# Nanobody substitutions against a Bifidobacterium monooxygenase

The target was antibiotic biosynthesis monooxygenase from Bifidobacterium.

Target sequence: MQTILTKCRIKPGKEALAHEWMHFLADHLEEGNATLPDEGVYIETWFLSEEPEGLWMYTYTIVDDVEVQQKQFKHSAHTIDDKHKAYMKECVDYDNIVMLKPSVTLGDYSVFGR

Starting nanobody binder, numbered sequentially: QVQLQESGGGTVQPGGSLKLSCSAAPELSISGRTMGWFRQAPGQEREFVAGIRWDGSSTYYADSVKGRFTISRDNAMNAVYLQMNSVKAEDTAVYYCAAFLGFFESDDAEDYDYWGQGTQVTVSS

Predicted complex (target, then binder):
Amino acid sequence: MQTILTKCRIKPGKEALAHEWMHFLADHLEEGNATLPDEGVYIETWFLSEEPEGLWMYTYTIVDDVEVQQKQFKHSAHTIDDKHKAYMKECVDYDNIVMLKPSVTLGDYSVFGR
Amino acid sequence: QVQLQESGGGTVQPGGSLKLSCSAAPELSISGRTMGWFRQAPGQEREFVAGIRWDGSSTYYADSVKGRFTISRDNAMNAVYLQMNSVKAEDTAVYYCAAFLGFFESDDAEDYDYWGQGTQVTVSS
């Protein structure tokens, strides 16, 4: 099980489309959640942050294996993922991507079993 | 529109060396993309040669080229390279540079979204 934080810059001029993308995900939570088991994803949380150098998107993911998840997403037959991929292609500045692995994680996991 | 362009192909003697280059168009940044080299000999399917992770942290190779070929990337130059050493007759093929959006390794040509037009490498005495 892996915890990953990815941050990437939104292309200049695509900020409104990125907000539309987040609204799309929020409007389709049931469908979006249904895609997660096929990818081995437990939690996926998305953040938009206005920073001095532009709009950034942070994705916090708890997943079985990030490389397997990426391959399953690429080959997904879910129609919601087609729209999701289209937003990614239009919005993400692939020159400005950072993927972080945790240095340490602290937690009381018993609260999630309640 | 040509988004990936290979160069550096030609004729080389067995045991010799050759370096292939792949330049990506400015609109196709290789940052954030997994890059690979494939090759195709006449009458055969395209086969995987070498790949390099989107973040440059690792490289991976087909067994037939391990220890002889080295893939590298230069994100500032928007380019990928294949250093071919100790070449053999069976290395004769058209070599293709390829790329895909995704944070995973793949040796499957179906995972690659962008392809160059190829450069011929001929190993001949």

All structures and effects on binding were computed by structure prediction, and none was measured.

## Mutant 1

p.Trp54Ile/p.Phe104Tyr/p.Asp113Glu was predicted to bind more weakly than the starting binder, the first incumbent. The substitutions shrank a CDR2 side chain, and added a hydroxyl and lengthened an acid in CDR3. Neither binder could be placed reliably on the target, so contacts offered no explanation.

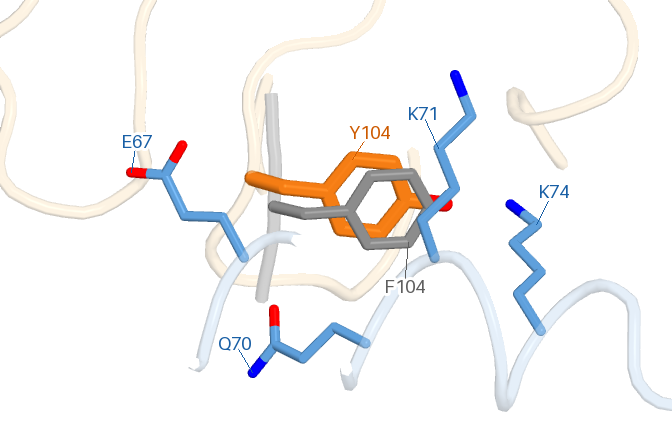
Binder p.Phe104Tyr near target Glu67, Gln70, Lys71 and Lys74, with the old side chain gray, the new orange and target residues blue. Only one of the repeated predictions is pictured each time, with dashes for its possible hydrogen bonds; the text follows the consensus of the predictions, so the two can differ.

## Mutant 2

In this model, p.Arg33Gly/p.Arg53Ser/p.Asp113Ser appeared to leave the binder worse at binding. Each CDR lost a charged side chain. The binding orientation remained uncertain, and the starting binder was kept.

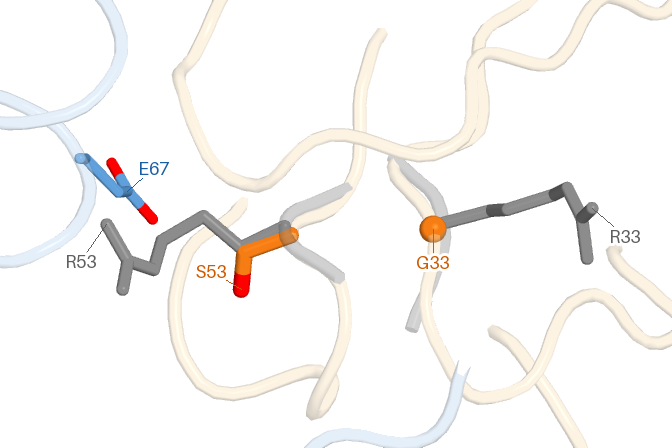
Binder p.Arg53Ser and p.Arg33Gly with target Glu67, the old binder overlaid on the new pose.

## Mutant 3

p.Ser29Thr/p.Gly32Ser/p.Phe103Asn/p.Asp111Tyr was a predicted loss for binding. CDR1 gained a little bulk, while CDR3 lost one aromatic ring and acquired another. Again no dependable complex emerged to interpret, and the incumbent stood.

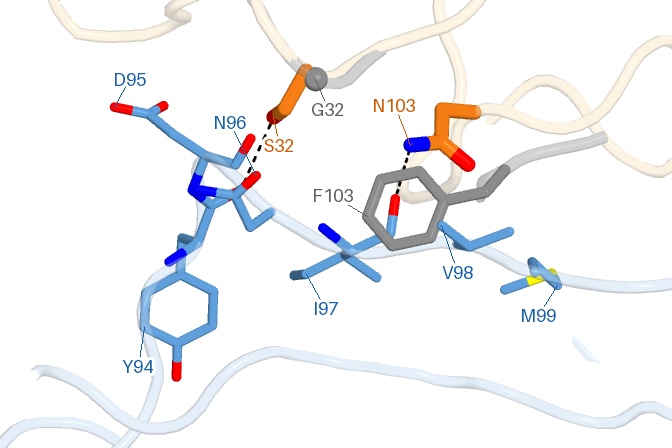
Binder p.Phe103Asn and p.Gly32Ser with target Tyr94 to Met99, the old binder overlaid on the new pose.

## Mutant 4

Against the incumbent, p.Gly102Phe/p.Phe104Tyr/p.Glu105Arg was predicted to be stronger, and it took over. With these CDR3 substitutions, a defined complex appeared. Binder Phe102 packed against Phe73 and Lys74 on a target helix. Binder Tyr104 lay against target Glu67, Gln70, Lys71 and Lys74 and hydrogen-bonded to His75, while binder Arg105 grazed target Glu67.

Aromatic rings suit such a surface because lysine and glutamate have hydrocarbon stems beneath their charged tips. Reversing the charge at binder position 105 may also have eased the approach to the target's acid. Tyr104 had not sufficed in mutant 1, and no substitution could be credited alone.

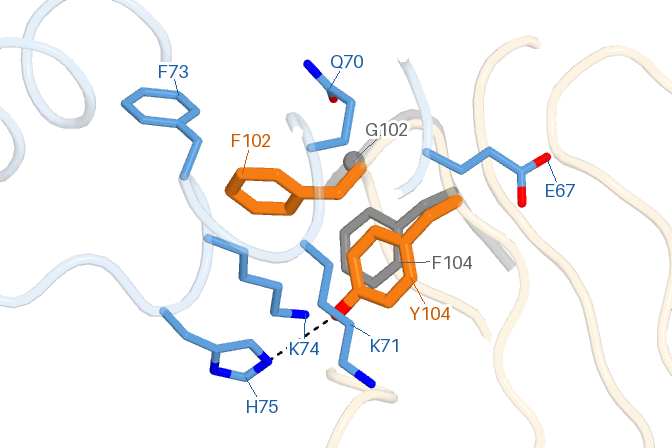
Binder p.Phe104Tyr and p.Gly102Phe with target Glu67, Gln70, Lys71, Phe73, Lys74 and His75.

## Mutant 5

In this model, p.Ser29His/p.Tyr104Gln/p.Arg105Asn/p.Asp113Gln appeared to leave the binder far worse at binding, and it was discarded. The complex became uncertain. In the incumbent, CDR1 Ser29 had hydrogen-bonded to target Asp95, and CDR3 Asp113 had formed a salt bridge with target Lys74. Neutral amides could reproduce neither that charge pair, nor Arg105's charge near target Glu67, nor Tyr104's broad ring against the helix.

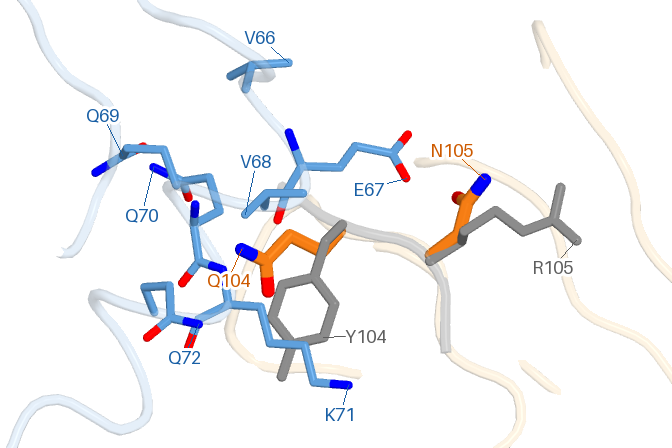
Binder p.Tyr104Gln and p.Arg105Asn with target Val66 to Gln72, the mutant overlaid on the earlier pose.

## Mutant 6

p.Leu101Val/p.Phe103Thr/p.Tyr104Gln was a large predicted loss, with no reliable pose, and was set aside. In CDR3, Leu101 had rested on Tyr94 in a target loop. Binder Phe103 had packed between target Gln70 and the strand residues Ile97 and Met99, with a backbone hydrogen bond to Gln70. Shorter side chains probably underfilled these surfaces, and Tyr104's ring was lost too.

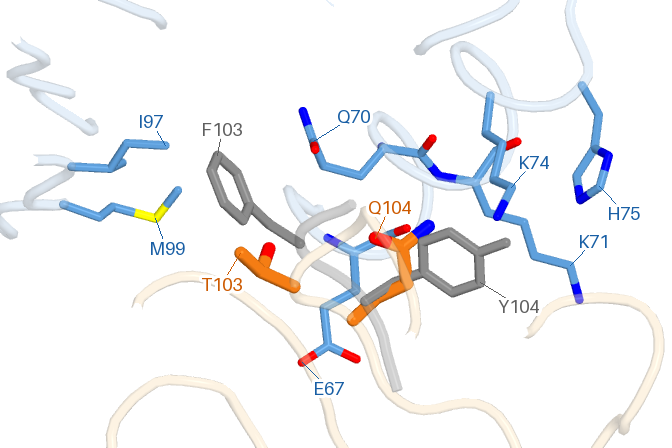
Binder p.Phe103Thr and p.Tyr104Gln with target Gln70, Lys74, Ile97 and Met99, the mutant overlaid on the earlier pose.

## Mutant 7

Against the incumbent, p.Phe100Leu was predicted to be stronger and was carried forward. This CDR3 phenylalanine had only brushed target Lys74, whereas leucine packed against it. The smaller, branched side chain perhaps fitted the lysine's stem more closely.

CDR1 contacts also shifted. Binder Ser29 now hydrogen-bonded to target Asp95 through a backbone contact, and binder Arg33 packed on target Tyr94 and hydrogen-bonded to its backbone. Although this single substitution earned the credit, its benefit need not have been wholly local.

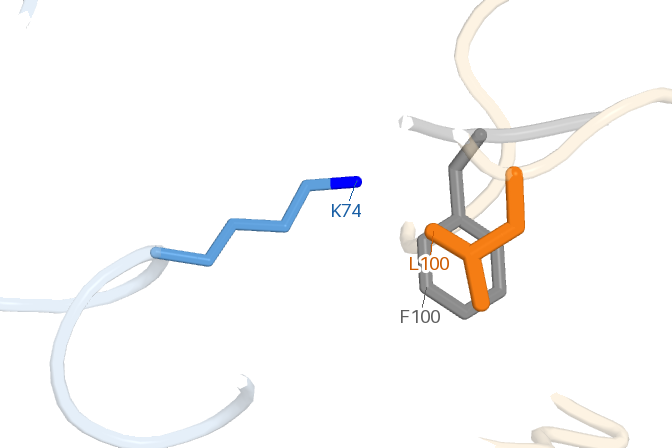
Binder p.Phe100Leu with target Lys74.

## Mutant 8

In this model, p.Arg53Leu/p.Leu100Gly/p.Phe102Leu appeared to leave the binder far worse at binding. It had no dependable pose and was dropped. CDR2 Arg53 had formed a salt bridge with target Glu67. In CDR3, glycine removed the side chain packed on target Lys74, and leucine replaced the ring covering Gln70, Phe73 and Lys74. Thinner cover on the helix was a plausible cause, though the effects could not be separated.

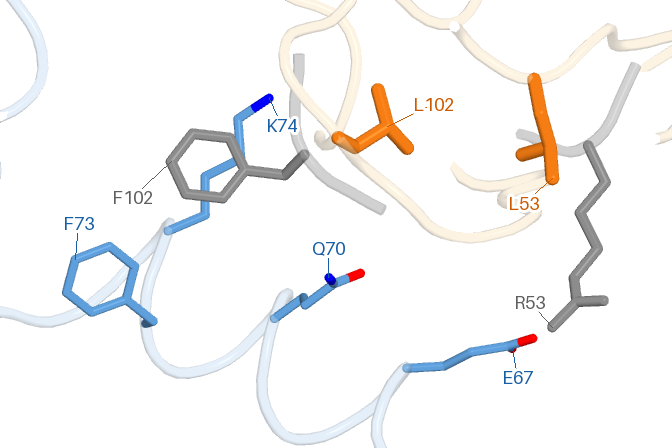
Binder p.Phe102Leu and p.Arg53Leu with target Glu67, Gln70, Phe73 and Lys74.

## Mutant 9

p.Leu28Thr/p.Phe103Met/p.Asp113Trp was a large predicted loss, leaving the complex undefined and the incumbent in place. CDR1 Leu28 had made a backbone hydrogen bond to target Asp95. In CDR3, methionine kept position 103 hydrophobic but lacked the flat ring that had met target Ile97 and Met99. Tryptophan could not replace Asp113's salt bridge with target Lys74.

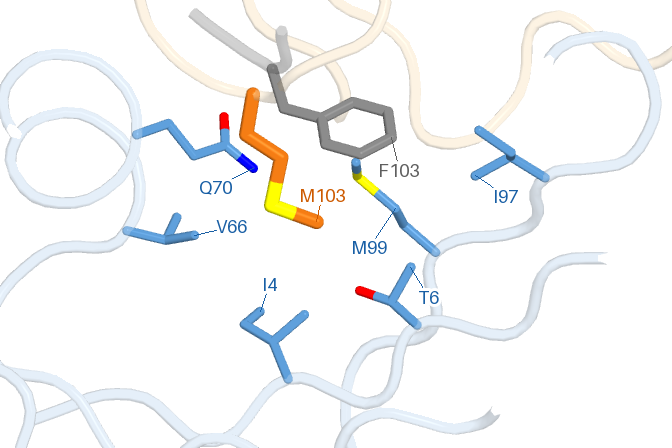
Binder p.Phe103Met with target Thr6, Gln70, Ile97 and Met99.

## Mutant 10

Against the incumbent, p.Leu28Gly/p.Trp54Tyr/p.Leu101Ile/p.Asp111Trp was predicted to be far weaker and was not kept. No convincing pose remained. CDR2 Trp54 had packed on target Met99 and hydrogen-bonded to Glu67. CDR3 Asp111 had hydrogen-bonded to target His75 and, through a backbone contact, to Lys74, an arrangement that a bulky indole might disturb. Glycine may have loosened CDR1 beside target Asp95, while isoleucine altered the shape facing target Tyr94.

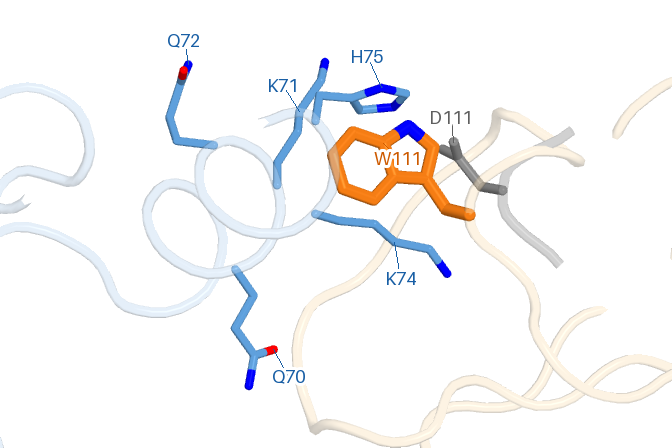
Binder p.Asp111Trp with target Lys71, Lys74 and His75.

## Mutant 11

In this model, p.Leu28Tyr/p.Ile30Ser/p.Arg33Leu/p.Thr34Val appeared to leave the binder better at binding, and it became the incumbent. All the substitutions lay in CDR1. Tyr28 packed on target Asp95, replacing a backbone hydrogen bond. Leu33 gave up arginine's contacts with target Tyr94, and positions 30 and 34 made no persistent contact before or after.

Elsewhere, binder Arg105 gained a salt bridge with target Glu67, while binder Trp54 exchanged its hydrogen bond to that residue for packing. The gain may therefore have come from a resettling of the whole interface.

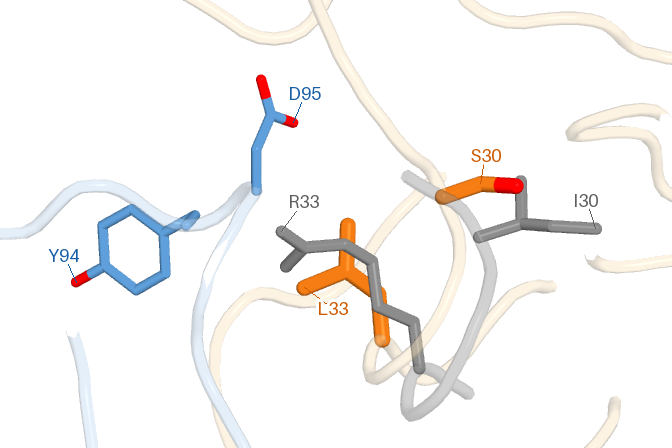
Binder p.Arg33Leu and p.Ile30Ser with target Tyr94 and Asp95.

## Mutant 12

p.Tyr28Leu/p.Ser29Thr/p.Leu101Trp/p.Phe102Leu was a large predicted loss and was rejected, its pose unresolved. CDR1 Tyr28 and Ser29 had both touched target Asp95, although leucine at 28 had supported a defined complex earlier. The CDR3 substitutions were likelier causes: tryptophan may have crowded target Tyr94, and position 102 again lost its ring against target Phe73.

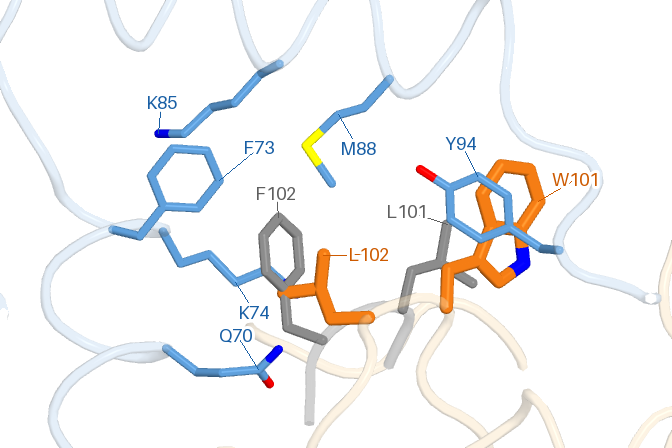
Binder p.Phe102Leu and p.Leu101Trp with target Gln70, Phe73, Lys74 and Tyr94.

## Mutant 13

Against the incumbent, p.Leu100Glu/p.Tyr104Trp/p.Asp111Glu was predicted to be far weaker, lacked a credible pose and went no further. All three CDR3 residues had contacted target Lys74. A glutamate at 100 might seem a natural partner for lysine, but it sacrificed hydrophobic packing. The other substitutions preserved chemical class while adding size, perhaps too much for a close fit around the helix.

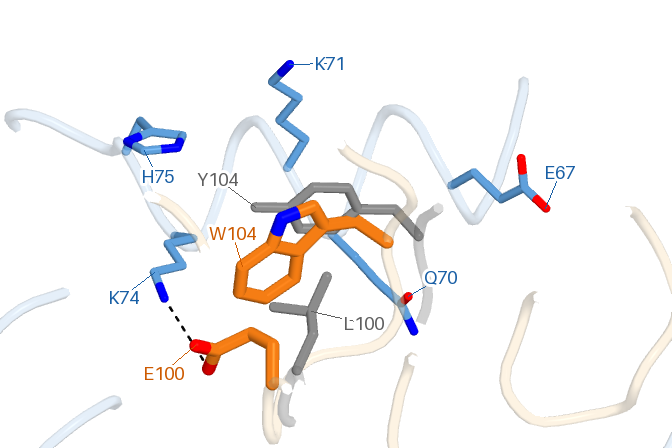
Binder p.Tyr104Trp and p.Leu100Glu with target Glu67, Lys71, Lys74 and His75.

## Mutant 14

In this model, p.Ser31Ala/p.Trp54Arg/p.Phe102Tyr/p.Arg105Tyr appeared to leave the binder worse at binding, and the incumbent stayed. CDR1 position 31 made no lasting contact either way. In CDR3, Tyr102 preserved the packing on target Gln70, Phe73 and Lys74, but Tyr105 only skimmed target Glu67, losing arginine's salt bridge, packing and backbone hydrogen bond.

CDR2 Arg54 abandoned tryptophan's packing on target Glu67 and Met99 for a salt bridge with Asp95 and hydrogen bonds to the backbone of Tyr94 and Asp95. Binder Ser29 and Ser30 also gained hydrogen bonds to target Asp95. These polar additions apparently did not repay the losses.

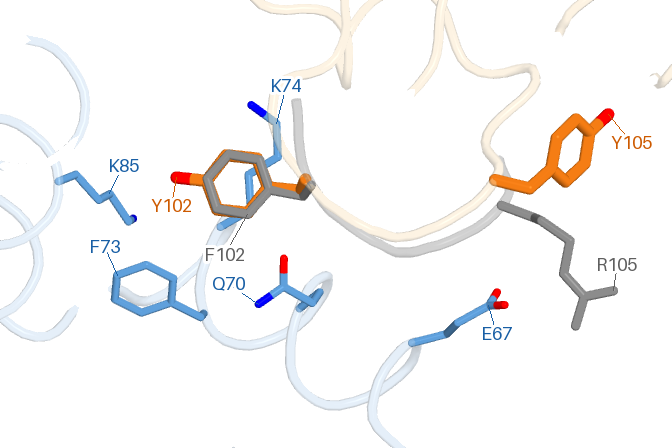
Binder p.Phe102Tyr and p.Arg105Tyr with target Glu67, Gln70, Phe73 and Lys74.

## Mutant 15

p.Tyr28His/p.Arg53Asp/p.Phe102Glu/p.Tyr104Leu was a large predicted loss and was discarded. Its placement on the target was unreliable. CDR2 Arg53 had by now come close to the like-charged target Lys101, so aspartate could in principle have helped. However, CDR3 lost both rings from the target helix, which probably outweighed any such relief. CDR1 also acquired a smaller ring at the position facing target Asp95.

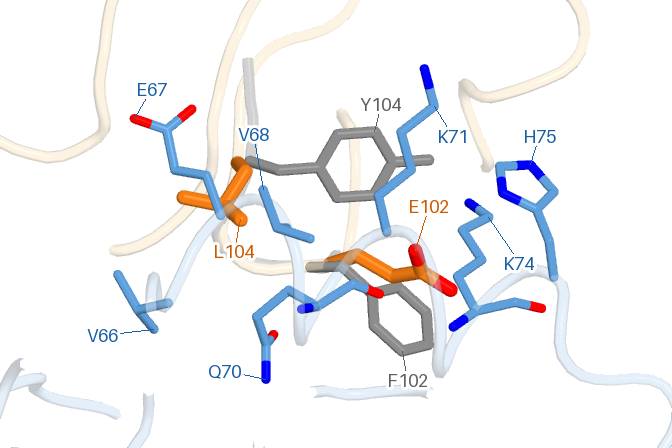
Binder p.Tyr104Leu and p.Phe102Glu with target Glu67, Gln70, Lys71 and Lys74, the mutant overlaid on the earlier pose.

## Mutant 16

Against the incumbent, p.Tyr28Arg/p.Trp54Asn/p.Phe102Arg was predicted to be far weaker, with no settled pose, and was dropped. Each CDR lost an aromatic residue that had packed on the target, against Asp95, Glu67 and Met99, and Gln70, Phe73 and Lys74, respectively. Binder Arg102 would also have brought positive charge toward target Lys74.

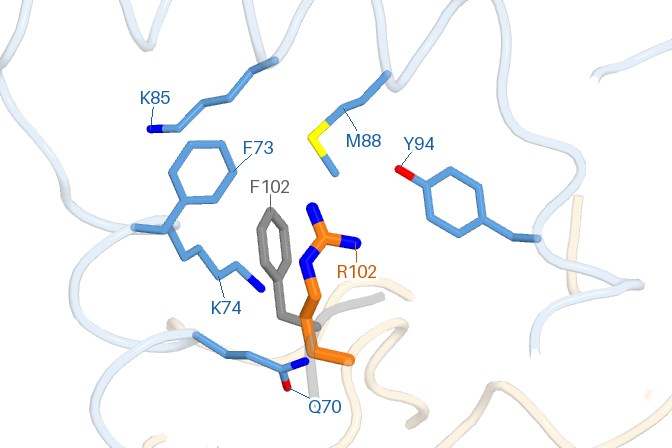
Binder p.Phe102Arg with target Gln70, Phe73 and Lys74.

## Mutant 17

In this model, p.Ser29Thr/p.Arg53Leu/p.Leu101Met appeared to leave the binder better at binding, and it replaced the incumbent. CDR2 Leu53 made no stable contact but removed the positive charge near target Lys101. CDR3 Met101 kept the packing on target Tyr94, now joined by binder Ser30 and Leu33. CDR1 Thr29 only brushed target Asp95, giving up serine's packing and backbone hydrogen bond.

Less repulsion and fuller cover of the tyrosine could explain the gain. Leu53 and Thr29 had appeared in mutants 8 and 12, respectively, which suggested that the accompanying substitutions had driven those losses.

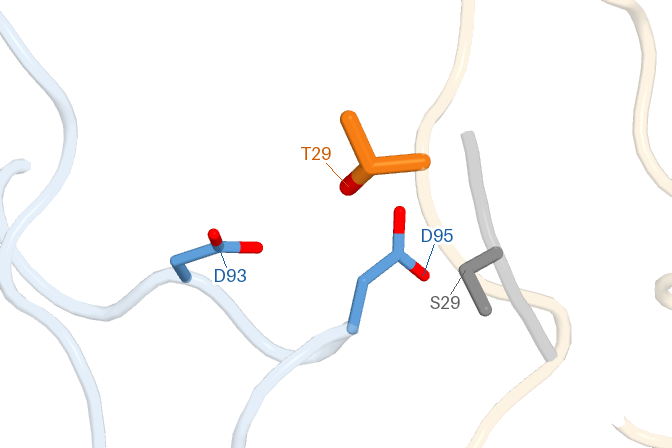
Binder p.Ser29Thr with target Asp93 and Asp95, the old binder overlaid on the new pose.

## Mutant 18

p.Asp107Ile was a predicted loss for binding and was not retained. Neither residue at this CDR3 position made steady contact with the target. Nevertheless, binder Ser30 and Leu33 lost their packing on target Tyr94, and binder Phe103 lost touch with target Thr6. The effect seemed indirect, perhaps arising because a branched hydrophobe changed the loop's conformation.

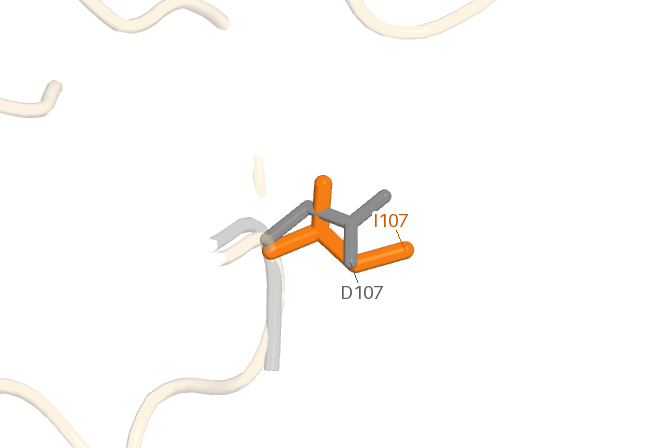
Binder p.Asp107Ile, with no target residue close enough to be drawn.

## Mutant 19

Against the incumbent, p.Asp111Gly was predicted to be far weaker and was rejected. This CDR3 position kept its backbone hydrogen bond to target Lys74 but lost the bond to His75. Binder Ser30 and Leu33 also came away from target Tyr94. The carboxylate probably helped anchor the loop at the helix, and glycine's flexibility may have compounded its removal.

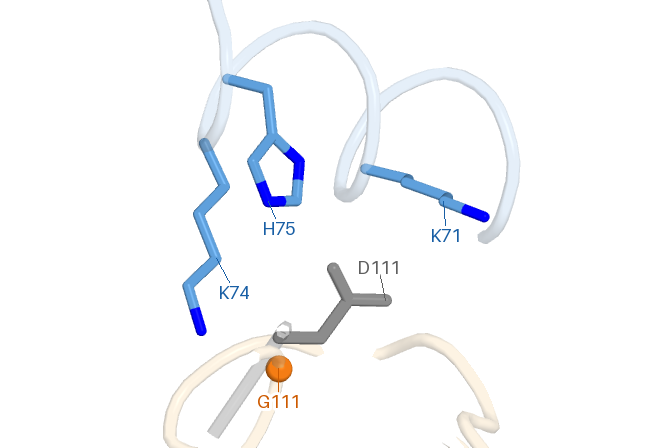
Binder p.Asp111Gly with target Lys71, Lys74 and His75.

## What the predictions favored

Mutant 17 was the best design, combining its substitutions with those of mutants 4, 7 and 11. It had a confidently modelled interface and far better predicted binding than the start.

Final sequence: QVQLQESGGGTVQPGGSLKLSCSAAPEYTSSGLVMGWFRQAPGQEREFVAGILWDGSSTYYADSVKGRFTISRDNAMNAVYLQMNSVKAEDTAVYYCAALMFFYRSDDAEDYDYWGQGTQVTVSS

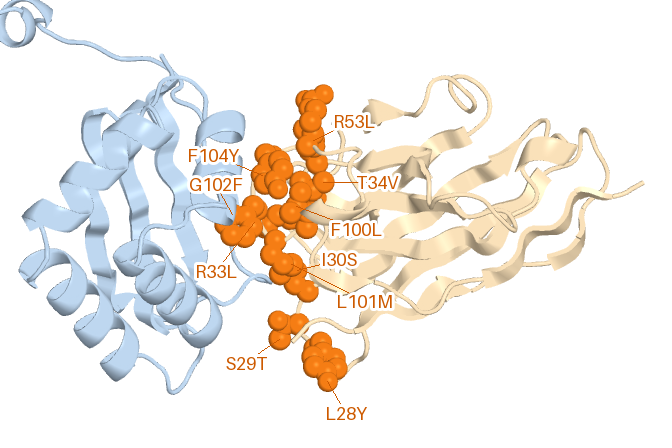
The final complex, with the target pale blue, the binder pale orange and side chains differing from the start as orange spheres.

The predictions favored a CDR3 that covered the target helix from Glu67 to His75 with hydrophobic side chains: leucine at binder position 100 and aromatic rings at 102 and 104. Binder Phe103 and Trp54 extended this cover to target Met99, with Phe103 also reaching Thr6 and Ile97. Binder Met101, Leu33 and Ser30 gathered around target Tyr94, and Ser30 made a backbone hydrogen bond to Asp95.

Complementary polar groups completed the interface: binder Arg105 with target Glu67, binder Asp113 with target Lys74, and binder Asp111 with target His75. Single substitutions directly supported only Leu100, Asp107 and Asp111, so the other preferences were inferred from contacts and combined changes.

The predictions argued against replacing the binder's central rings with smaller or charged side chains, trading packing for extra polar contacts, or placing positive charge near target Lys101. They also favored keeping binder Asp111, and even Asp107, which had no steady contact with the target.